# A nanobody interface with a Streptomyces acyl carrier protein

Target, acyl carrier protein from Streptomyces: MSQDTTVRAAGTGDDASSGAIVTDVMVTITGLPPEVCARPTAALANDLGVDSLQLLEIVETLQGRLGIVVADEVTARVRSVADLQDAVARLMAPAS

Starting nanobody, numbered sequentially: EVQLVESGGGLVQAGGSLRLSCVASGITLSGRVLAWYRQPPGNERDWVATIRKEFTYYADSVKGRFTVSRDNAKNTLYLQMNSLEPEDTATYYCWDNQEGIWGQGTLVTVSS

Backbone model:
Amino acid sequence: MSQDTTVRAAGTGDDASSGAIVTDVMVTITGLPPEVCARPTAALANDLGVDSLQLLEIVETLQGRLGIVVADEVTARVRSVADLQDAVARLMAPAS
Amino acid sequence: EVQLVESGGGLVQAGGSLRLSCVASGITLSGRVLAWYRQPPGNERDWVATIRKEFTYYADSVKGRFTVSRDNAKNTLYLQMNSLEPEDTATYYCWDNQEGIWGQGTLVTVSS
């Protein structure tokens, strides 16, 4: 593959780094270490103490950093780190 | 004049226990995200434990052996370390997320 594909993959490494970006945003907003924020099974409210205001801050920050729009219905169903990671990954995937 | 001062380090045999303290001055620890980190000799600083609200979090290497806690009345953060192993040898630092400040560290040496 060409170097342009490699550069695009590195520049669009959002799937490989979209999980990293989700983790970084959560670290910034919660103050928790990345090792905790990256645990897929952690419940946002019950394990990480993320309240609804913090969840909205996380979602707004992700929308800005990734150029995505997260519908209110999607935000309302997010309960775990994995839910958030999956929602972001779906929004970053090419349309099918 | 915000300070975090760690104490309680020392030399201990493998299998032993120590309790580290971190006393804050110039800030109130209540309501903050507080953590313990450690720096083994010649290595980078590693995360050990965090306390936020009523939640506690631990690195896999210390889970089940270490307990982080806070006494708001004494403005003190604690790390209870049980079943110590030689790989726990490090300088231990407390950290306050809000101010982004570290203590000076307390050395823990675990002999085999």

All structures and binding outcomes here are computed predictions, not measurements.

## CDR2 and the target's Leu32 to Gln54 surface

Trial 1 changes the nanobody's Phe55 to Trp and Tyr57 to Arg. Phe55 rests against the target's Asn46, Asp47 and Gly49, while Tyr57 covers target Leu32, Val36 and Asp47 and hydrogen-bonds to the Asp47 backbone. The pair is predicted to diminish binding. No reliable pose emerges, perhaps because charged arginine suits the leucine and valine poorly.

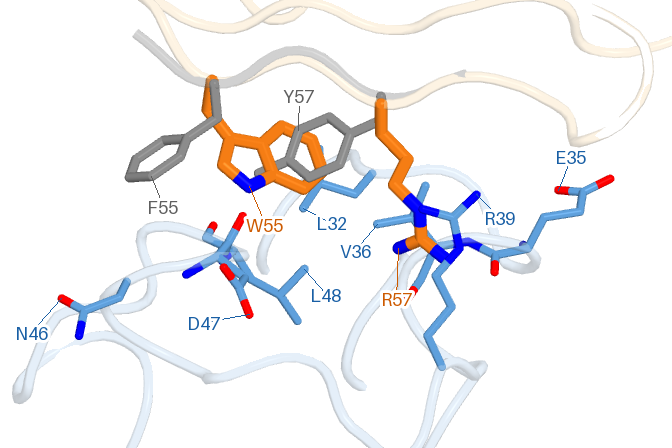
Tyr57 to Arg and Phe55 to Trp near target Leu32, Val36 and Asp47, with old side chains gray, new ones orange and target residues blue. Only one of the repeated predictions is pictured each time, with dashes for its possible hydrogen bonds; the text follows the consensus of the predictions, so the two can differ.

Trial 2 changes Lys53, which grazes the target's Gly49, to His, along with Phe55 to Met and Tyr57 to Met. The variant underperforms the starting design in silico. Its placement is uncertain, and flexible methionines may be poor substitutes for flat rings.

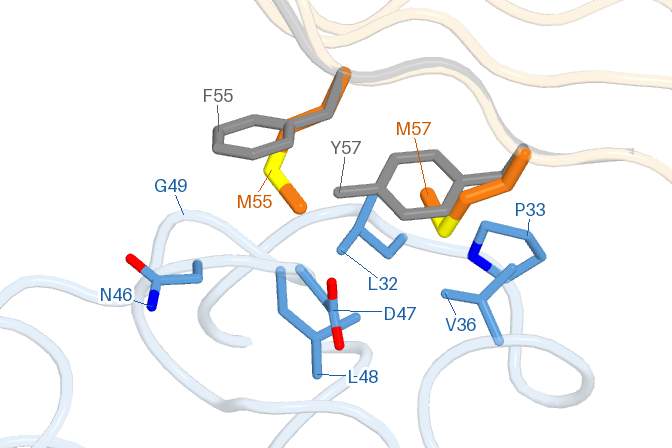
Tyr57 to Met and Phe55 to Met near target Leu32, Val36 and Asn46.

Trial 3 pairs Arg52 to Ile with Phe55 to Met. Arg52 touches the target's Leu32 and hydrogen-bonds to its Gln54 and the backbone of its Leu48 and Gly49. The modelled interface deteriorates. No dependable pose is found, and isoleucine's side chain cannot supply those bonds.

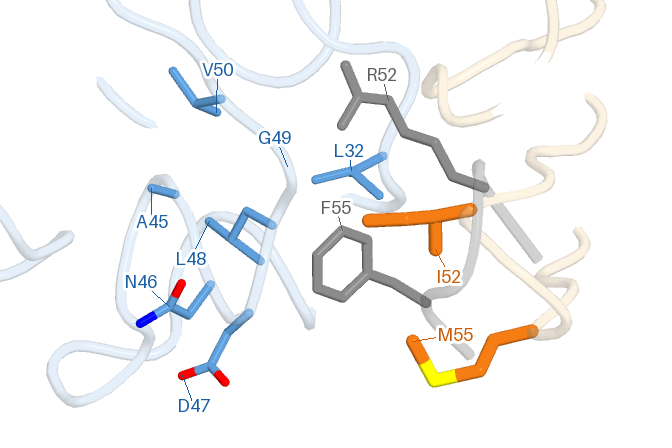
Arg52 to Ile and Phe55 to Met near target Leu32, Leu48 and Gly49.

Trial 4 makes Tyr57 to Thr and Tyr58 to Ser; the backbone of Tyr58 bonds to the target's Arg39. This is predicted to be harmful. The pose is unresolved, possibly because threonine is too short to cover target Leu32 and Val36.

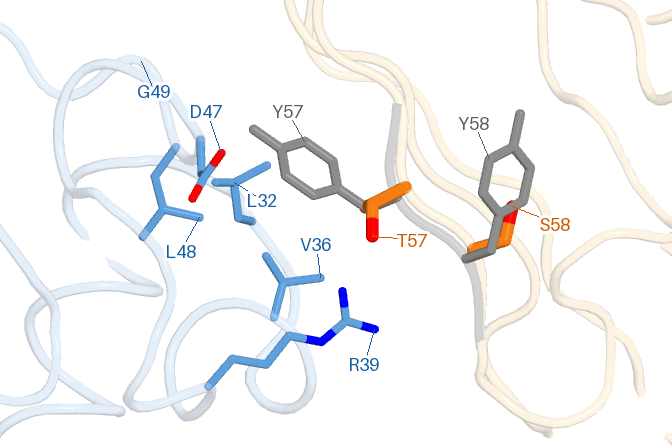
Tyr57 to Thr and Tyr58 to Ser near target Leu32, Val36 and Arg39.

Trial 5 changes Lys53 to Asn and Phe55 to Leu, both beside the target's Gly49. It underperforms in silico, so the starting design remains the running best. Without a trustworthy pose, the cause is unclear.

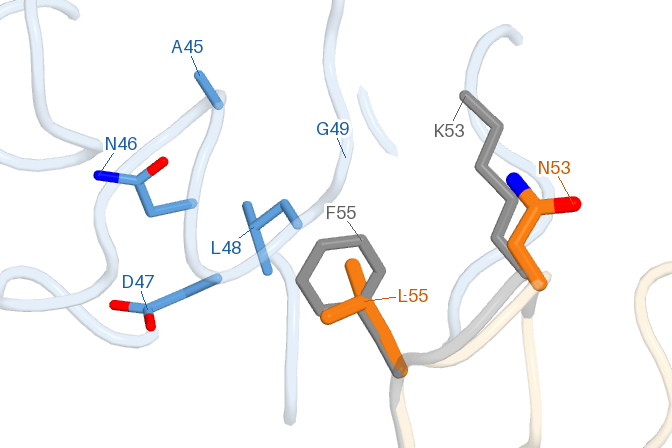
Phe55 to Leu and Lys53 to Asn near target Asn46, Asp47 and Gly49.

## CDR1, CDR2 and the target's two glycines

Trial 6 turns to CDR1 with Val33 to Thr and Leu34 to Val. Val33 only brushes the target's Thr30 and Gly31, and Leu34 has no lasting contact. The modelled interface improves greatly, and both replacements are carried forward.

Thr33 lies against target Gly31 and hydrogen-bonds to the Thr30 backbone. Threonine adds a hydroxyl to valine's shape, a plausible source of the gain, though Val34 may help indirectly. The nanobody's Arg52 now reaches target Thr30, and its Lys53 engages target Gly49 and Gln54, while its Thr50 and Tyr58 lose their respective holds on target Pro33 and Arg39.

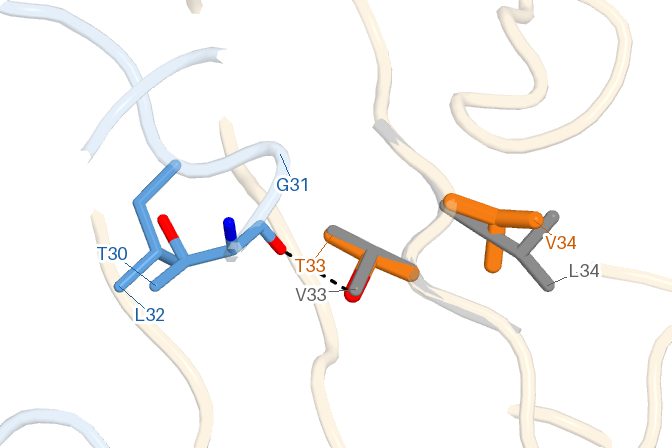
Val33 to Thr and Leu34 to Val near target Thr30, Gly31 and Leu32.

Trial 7 makes Arg52 to Leu and Phe55 to Arg. By now Arg52 also bonds to the target's Thr30 backbone, and Phe55 touches target Asn46 and Gly49. Binding is predicted to diminish sharply. The variant cannot be placed reliably, plausibly because Arg52's bonds are gone.

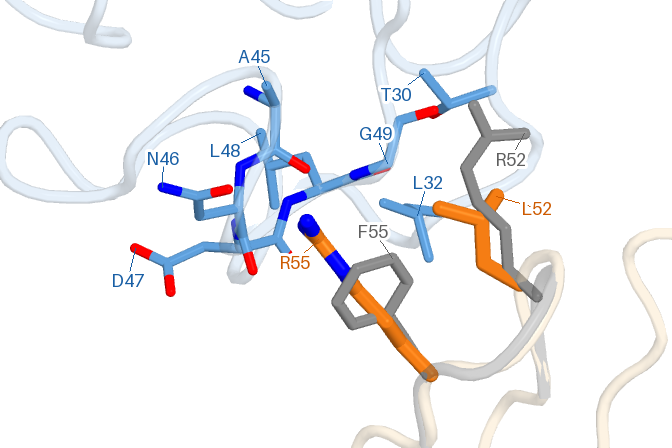
Arg52 to Leu and Phe55 to Arg near target Thr30, Asn46 and Gly49.

Trial 8 changes Phe55 to Leu and Tyr57 to Phe. Tyr57 currently spans the target's Leu32, Val36, Asp47 and Leu48, and bonds to the Asp47 backbone. The variant outperforms the running best in silico and replaces it. Leu55 meets target Leu48, while Phe57 keeps the ring contacts without the bond, suggesting that nonpolar cover matters more here than the hydroxyl. Leu55 also appeared in trial 5, so any benefit seems to depend on the accompanying residues.

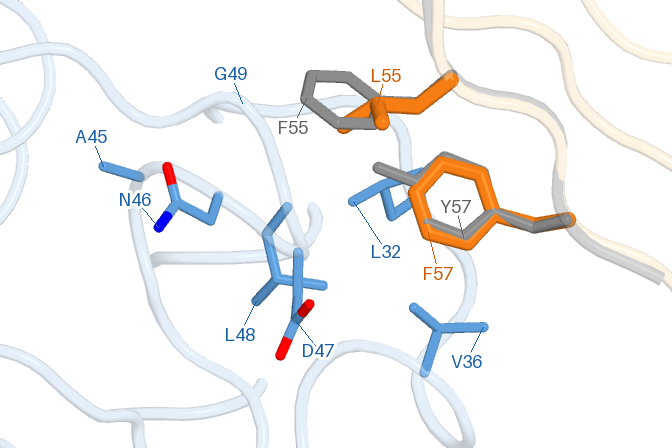
Tyr57 to Phe and Phe55 to Leu near target Leu32, Val36 and Leu48.

## The three CDRs, from target Thr28 to Gln54

Trial 9 combines Lys53 to Tyr, Asn97 to His and Gln98 to Glu. Lys53 now forms a salt bridge with the target's Asp51 and hydrogen-bonds to its Gln54 and Gly49 backbone. Asn97 touches target Gly31, and Gln98 has no persistent partner. The set is predicted to boost binding and becomes the running best.

His97 bonds to the backbone of target Thr28 and leans on Thr30 and Gly31. Tyr53 keeps only its packing against target Gly49, and Glu98 makes no stable contact. The histidine's added reach may outweigh the lysine's lost bonds.

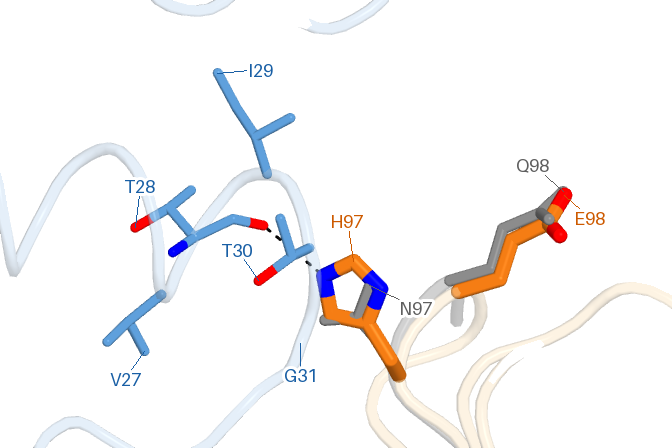
Asn97 to His and Gln98 to Glu near target Thr28, Thr30 and Gly31.

Trial 10 changes Thr50, which skims the target's Leu32 and Pro33, to Met, and Leu55, which touches target Leu48, to Thr. The modelled interface deteriorates badly. No pose is convincing; methionine may crowd the interface, or threonine may offer too little nonpolar surface.

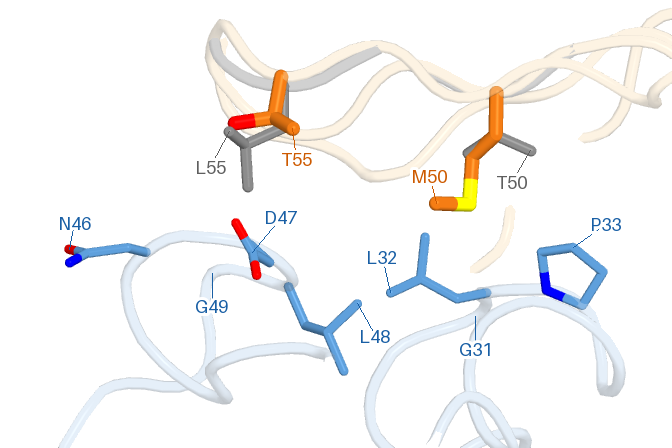
Thr50 to Met and Leu55 to Thr near target Leu32, Pro33 and Leu48.

Trial 11 makes Thr33 to Phe and Tyr53 to Phe, altering the residues against target Gly31 and Gly49, respectively. The pair is predicted to be very harmful. The pose becomes uncertain, perhaps because Phe33 is bulky and cannot bond to the target's Thr30 backbone.

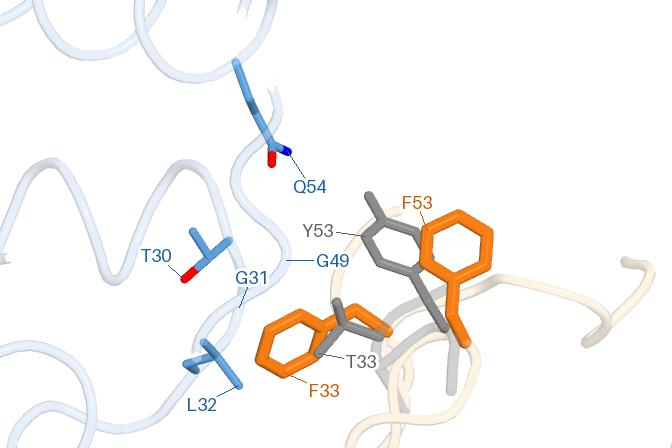
Thr33 to Phe and Tyr53 to Phe near target Thr30, Gly31 and Gly49.

Trial 12 changes Arg52 to Lys and Phe57 to Tyr, both of which border the target's Leu32 and Leu48. The variant underperforms in silico. Tyr57 regains the bond to target Asp47. Lys52 still bonds to target Gly49 and Gln54, but not to the Thr30 and Leu48 backbone, so charge alone probably cannot stand in for arginine's broad hydrogen-bonding head.

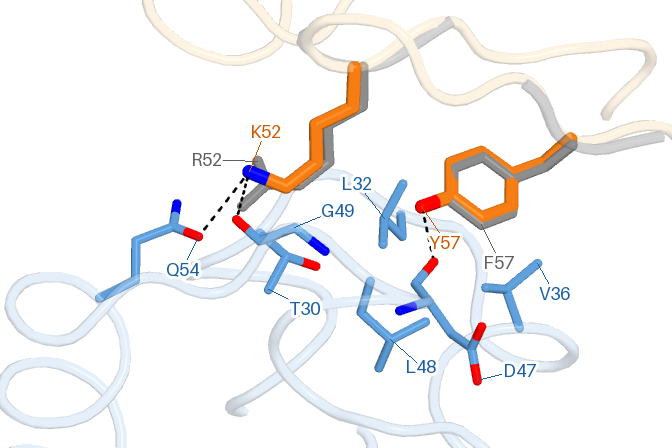
Arg52 to Lys and Phe57 to Tyr near target Thr30, Asp47 and Gly49.

Trial 13 makes Thr50 to Asp, Arg52 to Lys and Phe57 to Leu, all around the target's Leu32. A steep drop in binding is predicted. No secure pose results; an acid beside nonpolar residues and the missing ring could each compound the loss of arginine.

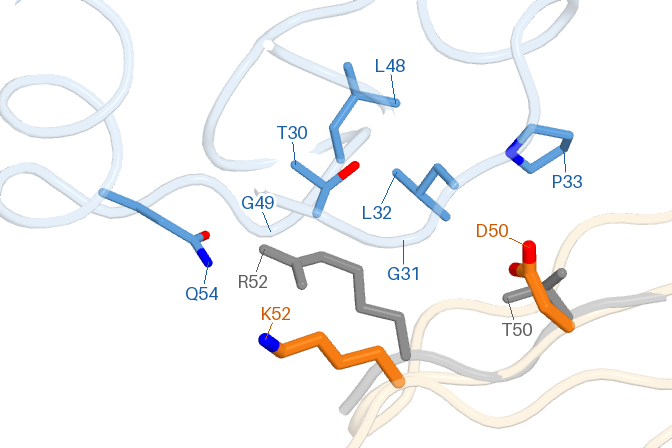
Arg52 to Lys and Thr50 to Asp near target Leu32, Pro33 and Gly49.

Trial 14 returns Leu55 to Phe and changes His97 to Arg. The old residues meet target Leu48 and the target's Thr28 to Gly31 stretch, respectively. The variant underperforms by a wide margin in silico. Arg97 keeps histidine's partners and adds a bond to the target's Ile29 backbone. Phe55 trades target Leu48 for Asn46, Asp47 and Gly49, and the nanobody's Trp95 leaves target Gly31. These losses may matter, but the contacts do not clearly explain so large a decline.

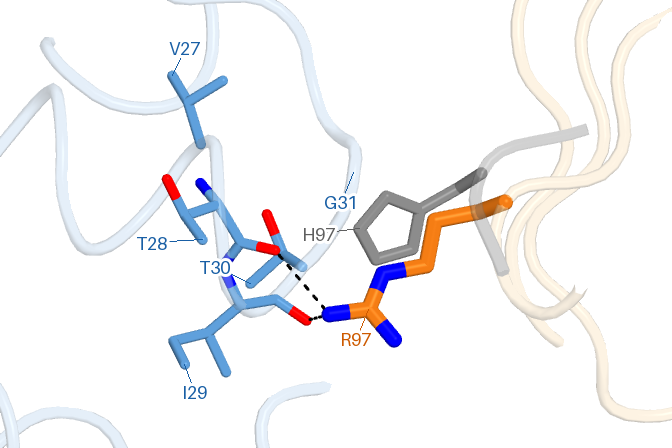
His97 to Arg near target Thr28, Ile29, Thr30 and Gly31.

Trial 15 changes Arg52 to Tyr and Tyr53 to Trp, both in contact with the target's Gly49. The modelled interface deteriorates severely. Placement is unreliable, and a rigid tyrosine is unlikely to reproduce arginine's bonds.

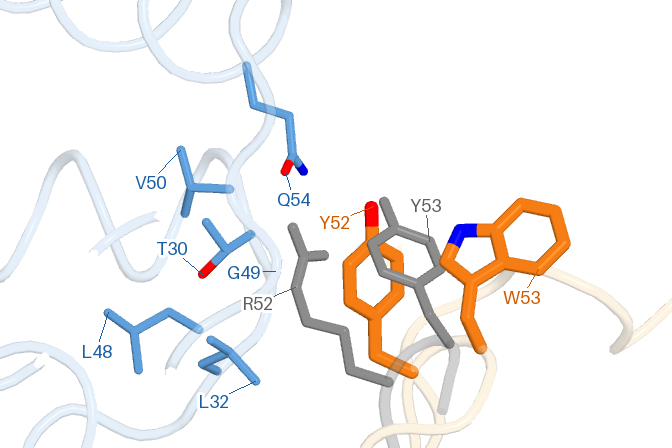
Arg52 to Tyr and Tyr53 to Trp near target Leu48, Gly49 and Gln54.

Trial 16 combines Thr33 to Ile, Tyr53 to Gln and Leu55 to Ile, at the contacts with target Thr30, Gly49 and Leu48, respectively. The combination is predicted to be strongly harmful. No pose can be trusted, though the loss of Thr33's hydroxyl is again a possible cause.

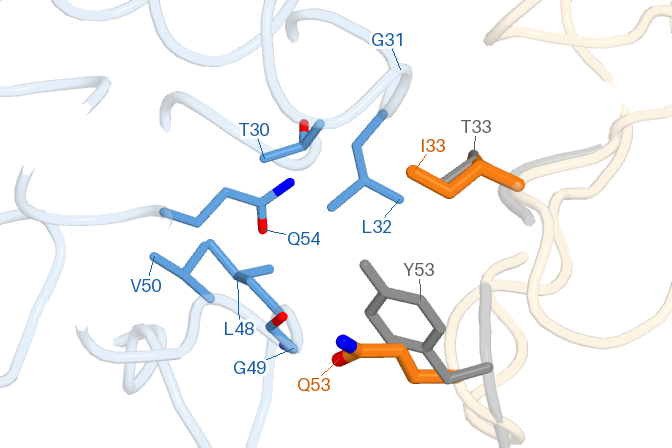
Thr33 to Ile and Tyr53 to Gln near target Thr30, Gly31 and Gly49.

Trial 17 changes Tyr53, against target Gly49, to Arg, and His97, bonded to target Thr28, back to Asn. This is predicted to diminish binding. Arg53 restores the salt bridge to target Asp51 and the bonds to Gly49 and Gln54, while Asn97 touches only target Gly31. Mirroring trial 9, this suggests that His97 with Tyr53 is worth more than the salt bridge.

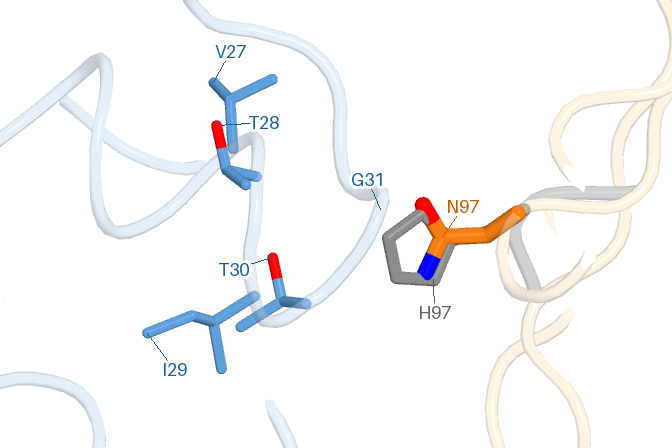
His97 to Asn near target Thr28, Thr30 and Gly31.

Trial 18 makes Arg52 to Leu and Tyr53 to Asn, again beside the target's Gly49. The variant underperforms heavily in silico. Leu52 merely touches that glycine and Asn53 has no lasting contact, so the vanished hydrogen bonds likely account for much of the decline.

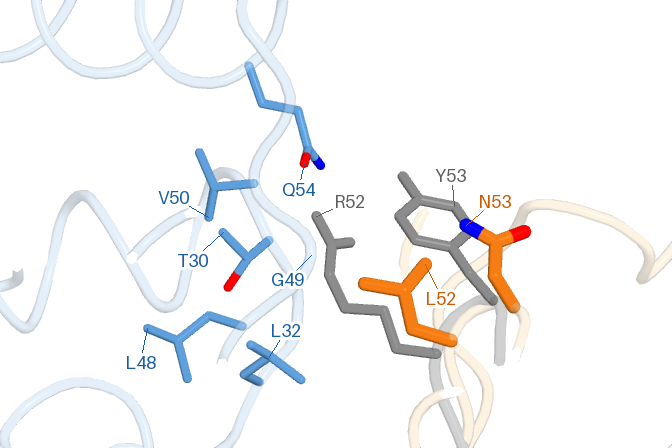
Arg52 to Leu and Tyr53 to Asn near target Thr30, Gly49 and Gln54.

## What the target wants from a binder

The overall best design comes from trial 9 and also carries the replacements of trials 6 and 8. It far outperforms the start in silico, with a confidently modelled interface.

Final sequence: EVQLVESGGGLVQAGGSLRLSCVASGITLSGRTVAWYRQPPGNERDWVATIRYELTFYADSVKGRFTVSRDNAKNTLYLQMNSLEPEDTATYYCWDHEEGIWGQGTLVTVSS

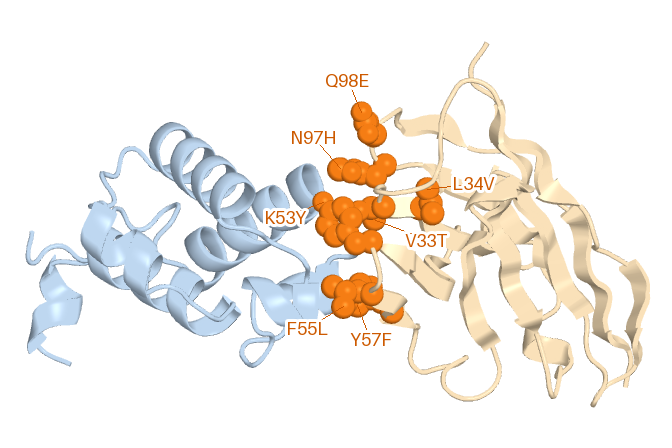
The final complex, with the target pale blue, the nanobody pale orange and the side chains that differ from the start as orange spheres.

No replacement was tested alone, so individual roles are inferred. The predictions favor hydrogen-bond donors aimed at the target's backbone: the nanobody's Arg52 for target Thr30, Leu48 and Gly49, its small Thr33 for target Thr30, and its His97 for target Thr28.

Around these, they favor nonpolar and aromatic cover. The nanobody's Phe57 spans target Leu32, Val36 and Leu48, its Leu55 meets target Leu48, and its Tyr53 lies against target Gly49. Its Trp47 and Trp95, never varied, cover target Pro33, Glu35 and Val36, and target Gly31, respectively.

The predictions argue against replacing Arg52, even with lysine, and against nonpolar residues at nanobody position 33, loss of the ring at 57, or methionine or aspartate at 50. An extra hydrogen bond or salt bridge does not by itself guarantee better predicted binding.